# Single swaps in a minibinder against a bacterial endonuclease

Target, a DNA/RNA non-specific endonuclease from Gammaproteobacteria (possibly one domain of it): MYDVTVAHDGQPVVYSYETDHLGRVVRVQGSLALSIAETPKERDKNHRNPRTQRKYGGPVKEYDGGHLIATLFQGPAEKVNLVPQLAEQNRHGKWRRMEEKWAQHLKVDDRVDVDVFIIYNDTSETPSKFKTAYRVNDGKLIKQDFKNK

Starting binder, 72 residues: MKKTLKSFAKKAGLSEKDLLKLMKYYIKKERKTDEAFKELKKLVMKKYGFTKDEFYEMYKYIEDEYFPEYQL

The site on the target was highly charged, with basic K61, R91, R96 and R97, acidic E62, D64, E88 and E100, and a loop histidine, H92. The binder's helix 4 lay along target residues 61–64 and reached R91 and H92. Helices 2 and 3 met target E88, H92, R97 and E100, while the C-terminal loop lay against target L72, R96 and E99.

All structures and effects on binding were computed from predicted complexes, and none was measured. Each mutant was compared with the parent, the best design up to that point.

## 1. E63Q

E63Q came out level with the parent in the prediction. In helix 4, E63 had formed a salt bridge with target R91 and a hydrogen bond to target H92. Glutamine kept a hydrogen bond and packing with R91, but its bond to H92 disappeared, as did those from binder E30 and Y59. A neutral polar group appeared tolerable here, and the parent was retained.

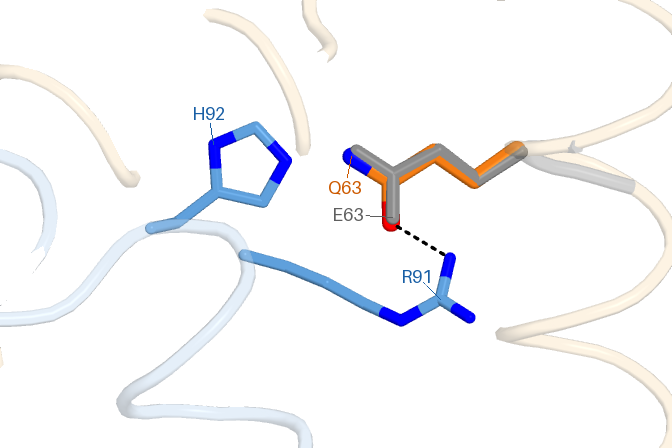
E63Q beside target R91 and H92, with the old side chain in gray, the new one in orange and target residues in blue. The close-ups each come from a single predicted structure, whose polar contacts are dashed; the text goes by what most predictions agree on, which may be fewer bonds.

## 2. D34W

The calculation disfavored D34W, which was dropped. D34, in helix 3, had paired with target R97, and the mutant could not be placed reliably on the target. Lost charge pairing or the bulk of the indole could have been responsible.

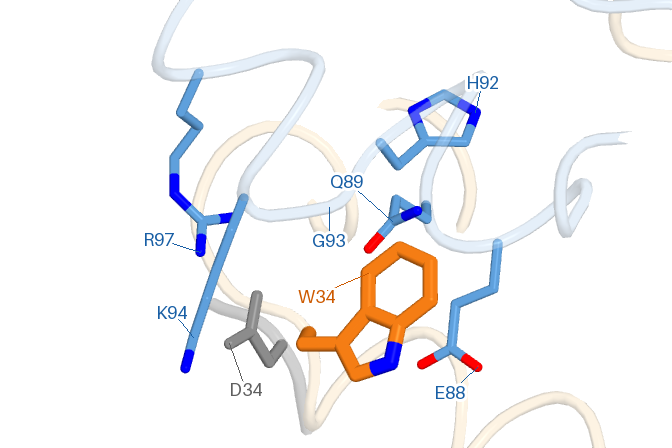
D34W laid onto the parent's pose, near target E88, H92, K94 and R97.

## 3. E30M

E30M outperformed the parent in silico by a wide margin and replaced it. E30, in helix 2, had hydrogen-bonded to target H92 and rested against it; methionine kept only the packing. Binder R31 gained contact with target R96, while binder Y59 lost touch with H92 and E63 stopped packing on target R91. A flexible nonpolar chain probably suited the histidine ring better than a carboxylate, which is costly to strip of water.

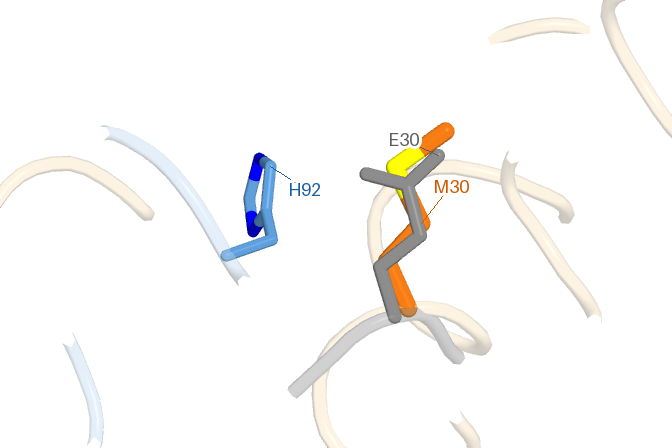
E30M beside target H92.

## 4. E63L

E63L fell far behind in the prediction and was discarded. Leucine lay against target R91 and H92 but could form neither the salt bridge to the first nor the hydrogen bond to the second. Binder R31 also stopped packing on target R96. Since glutamine had been tolerated in the starting design, the loss of all hydrogen bonding probably mattered more than the loss of charge alone.

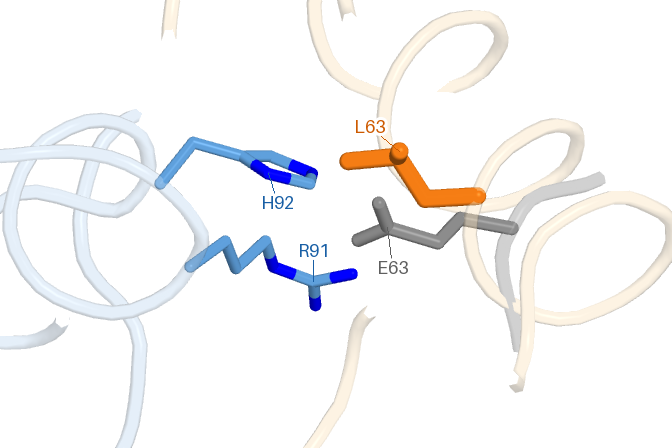
E63L beside target R91 and H92.

## 5. D53M

D53M was expected to hurt binding and was not kept. In this parent, D53 of helix 4 had no persistent target contact. Methionine reached target V60, while binder R31 lost its packing on target R96. The contacts offered no clear explanation, although removing an acid near target K61 may have played a part.

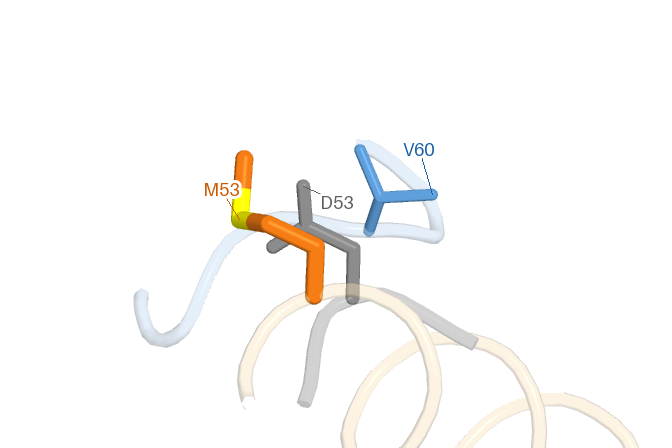
D53M beside target V60.

## 6. P68K

P68K was strongly disfavored by the calculation, and the parent stood. P68, in the C-terminal loop, had only grazed target P40, yet the lysine mutant had no dependable binding pose. Proline restricts the backbone and may have shaped the loop for its contacts farther along. A positive charge near target K41 and R48 could also have been unwelcome.

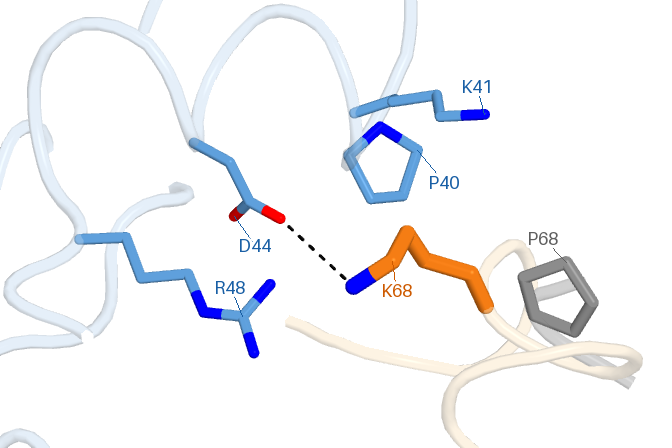
P68K near target P40, K41, D44 and R48.

## 7. Y59K

Y59K underperformed badly in silico and was set aside. Y59, in helix 4, had packed against target R91, whereas the mutant's placement on the target was uncertain. An aromatic ring makes a good neighbor for arginine, and lysine presumably both removed that surface and introduced charge repulsion.

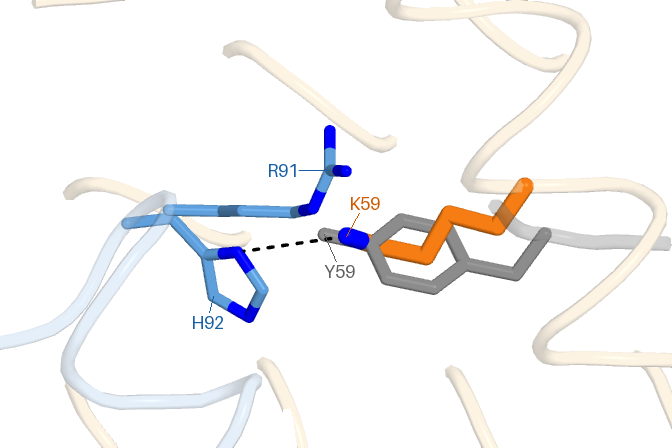
Y59K near target R91 and H92.

## 8. K52L

The prediction put K52L behind the parent, so lysine stayed. From helix 4, K52 had made a salt bridge with target E62, which leucine hardly reached. The swap apparently gave up a charge pair without supplying useful packing in return.

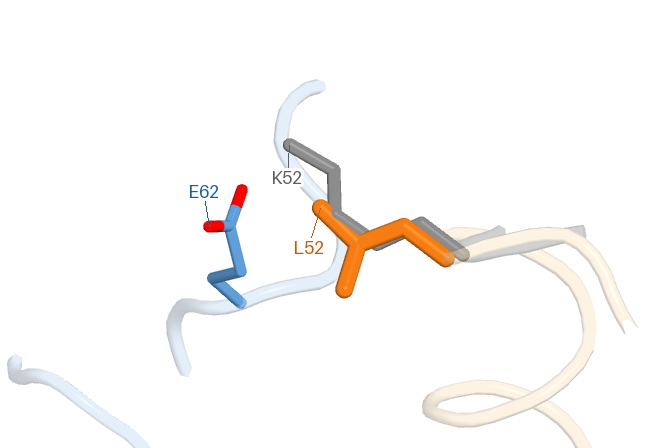
K52L beside target E62.

## 9. K60F

K60F was expected to hurt binding severely and was not carried forward. K60, in helix 4, had hydrogen-bonded to the backbone of target K61 and Y63, paired with target D64 and leaned on target R91. Phenylalanine packed against target R54, D64, A87 and R91 but made none of those polar bonds. Hydrogen bonds gained from binder Y59 to target H92 and from binder L72 to target T71 did not compensate. The backbone carbonyls and carboxylate here seemed to need an ammonium group.

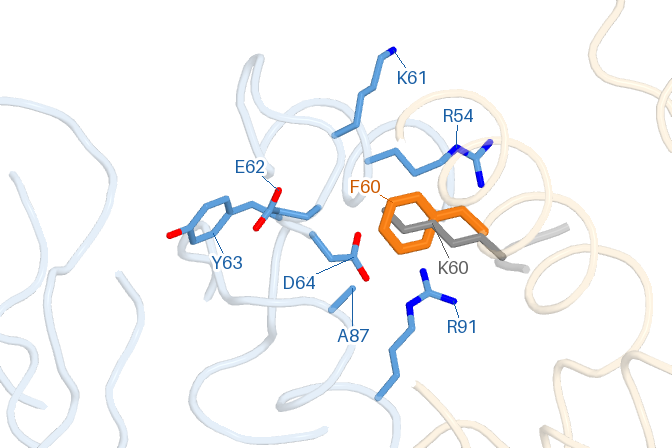
K60F among target R54, K61, Y63, D64, A87 and R91.

## 10. E63D

The calculation favored E63D, and this mutant, carrying M30 and D63, became the parent. Aspartate preserved glutamate's salt bridge with target R91, along with its hydrogen bond and packing with target H92. Elsewhere, binder I27 met H92, K38 paired with target E88 and Q71 touched target P40, although R31 stopped packing on target R96. The shorter acid may have let the binder settle closer while keeping the polar bonding that leucine had lacked.

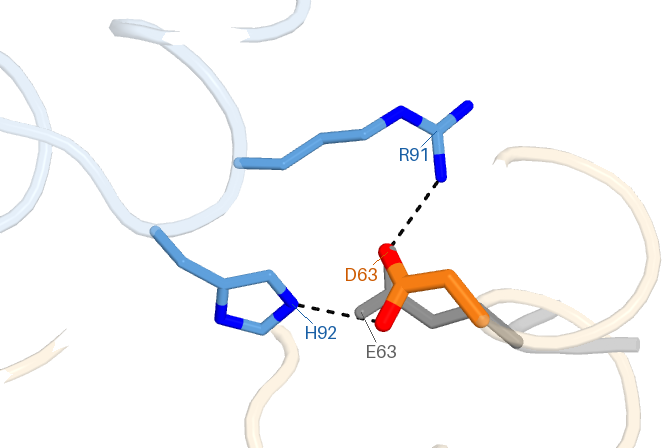
E63D beside target R91 and H92.

## 11. E57D

E57D came out ahead in the prediction and joined M30 and D63 in the new parent. At this helix 4 position, both acids packed against target K61 and formed a salt bridge with it. The unchanged contacts did not explain the gain, though a shorter side chain might lose less freedom on pairing.

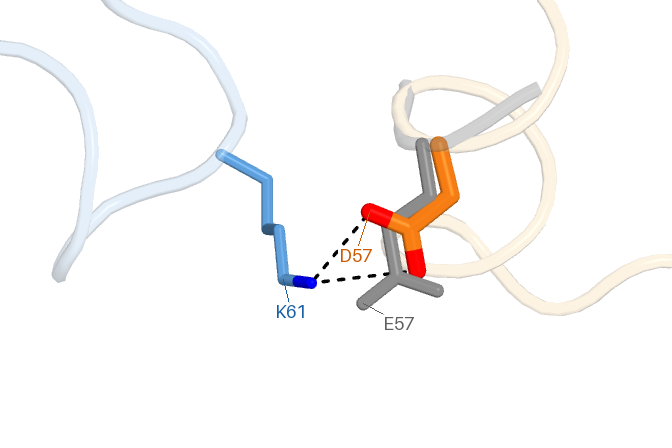
E57D beside target K61.

## 12. E69Q

E69Q was expected neither to help nor to hurt, and the parent was unchanged. Neither glutamate nor glutamine at this C-terminal loop position held a lasting contact with the target, so the charge appeared to matter little.

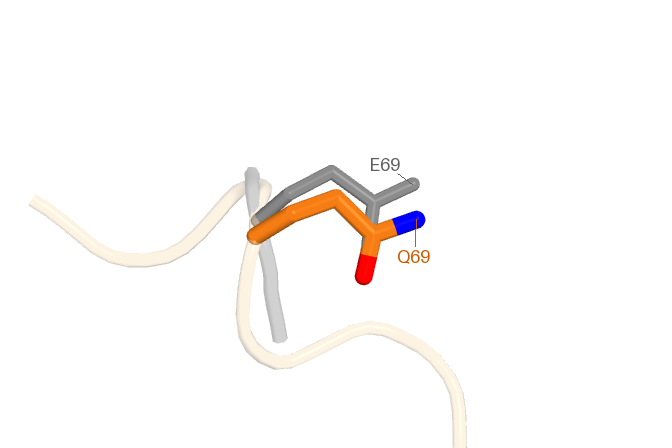
E69Q, with no target residue close enough to be drawn.

## 13. F37I

F37I underperformed in silico and was not adopted. Isoleucine, like the phenylalanine it replaced in helix 3, packed against target E88, but neighboring binder K38 lost its salt bridge to that residue. Binder Y59 and Y70 gained contact with target H92. The larger, flat ring may have held helix 3 in a better position against E88.

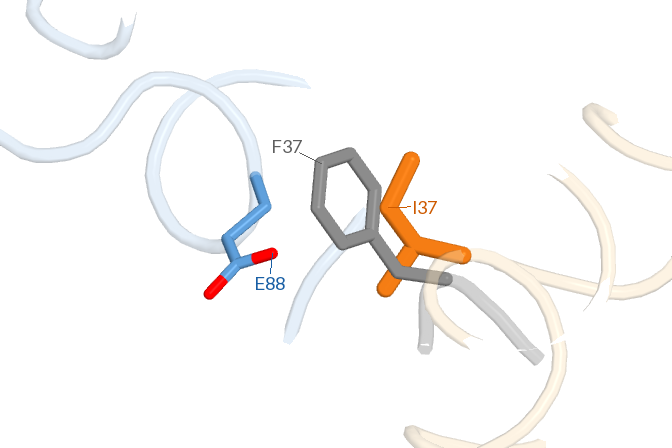
F37I beside target E88.

## 14. K60W

The calculation heavily disfavored K60W, leaving the parent in place. Tryptophan kept a hydrogen bond to the backbone of target K61 and packed on target D64, A87 and R91, but lost lysine's bonds to target Y63 and D64. Binder F37 and Y56 gained contact with A87, while the salt bridges from binder R31 to target E100 and K38 to target E88 vanished, as did Y59's packing on R91. As with phenylalanine, a bulky neutral ring seemed a poor substitute for a slender cation.

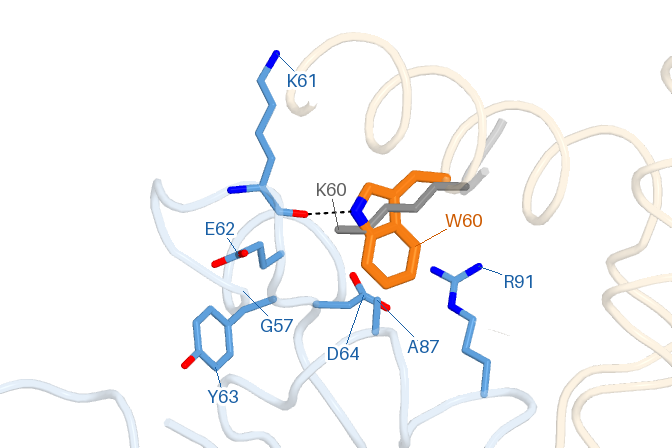
K60W among target K61, Y63, D64, A87 and R91.

## 15. Y56Q

Y56Q finished well behind the parent in the prediction and was dropped. Glutamine still touched target K61 and E62, as tyrosine had from helix 4. Binder K38 lost its pairing with target E88, while binder D34, Y59 and K60 gained contacts with target K94, H92 and G57, respectively. These shifts did not readily explain so large a drop, but the ring probably covered K61 and E62 more fully than an amide could.

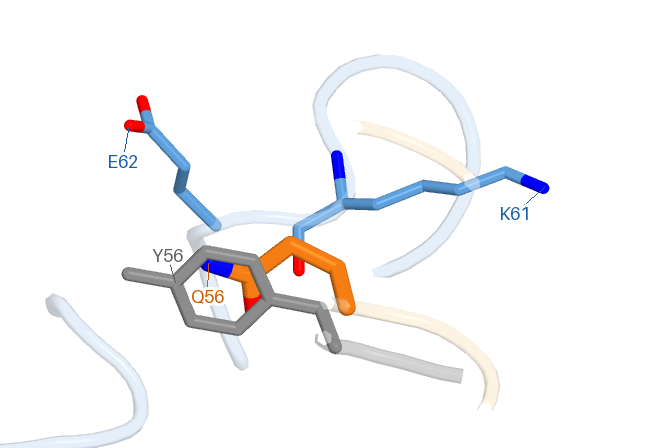
Y56Q beside target K61 and E62.

## 16. Y56R

Y56R was expected to hurt binding greatly and was not kept. Where tyrosine had rested on target K61 and E62, arginine yielded no trustworthy pose. Repulsion from K61 may have contributed, but the similar result with neutral glutamine pointed to the missing ring as the common cause.

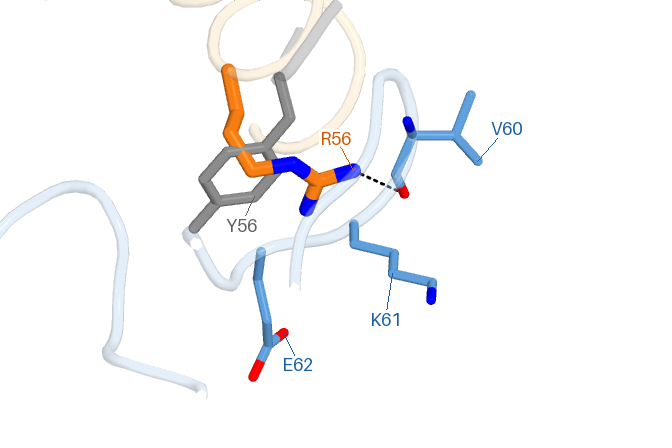
Y56R near target V60, K61 and E62.

## Final design

The best design combined E30M, E63D and E57D. It far outperformed the starting binder in silico, and its interface was predicted with confidence.

Final binder: MKKTLKSFAKKAGLSEKDLLKLMKYYIKKMRKTDEAFKELKKLVMKKYGFTKDEFYDMYKYIDDEYFPEYQL

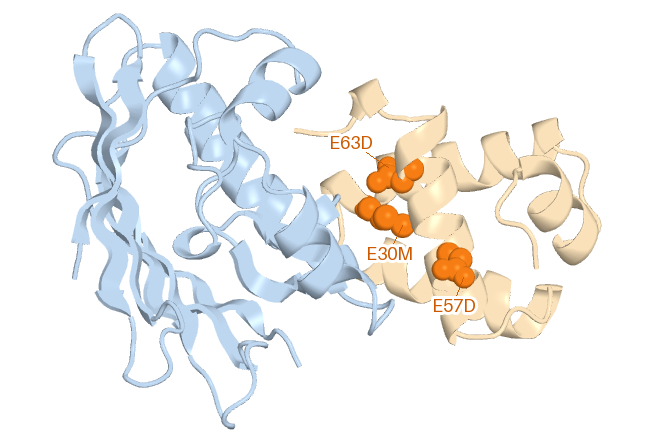
The final complex, with the target in pale blue, the binder in pale orange and side chains that differ from the start as orange spheres.

## What the target wants from a binder

The predictions favored a helix 4 that matched the target's charges. Binder position 60 called for lysine, reaching target D64 and the backbone of K61 and Y63, and position 52 did better with lysine than leucine opposite target E62. Aspartate was preferred to glutamate at 57, facing target K61, and at 63, facing target R91 and H92. Aspartate also fared better than the replacements tried at 34, opposite target R97, and at 53.

Packing was favored from methionine at binder position 30 against target H92, and from aromatic rings at 37 against target E88, 56 against target K61 and E62, and 59 against target R91. In the C-terminal loop, proline was preferred to lysine at 68, while 69 tolerated an amide.

The calculations argued against trading charge pairs for hydrophobic bulk, against shrinking or replacing the interface rings, and against adding positive side chains near the target's basic residues. For this site, they favored short acids facing the target's lysine and arginine, a lysine facing its acid and backbone carbonyls, and nonpolar surface alongside them.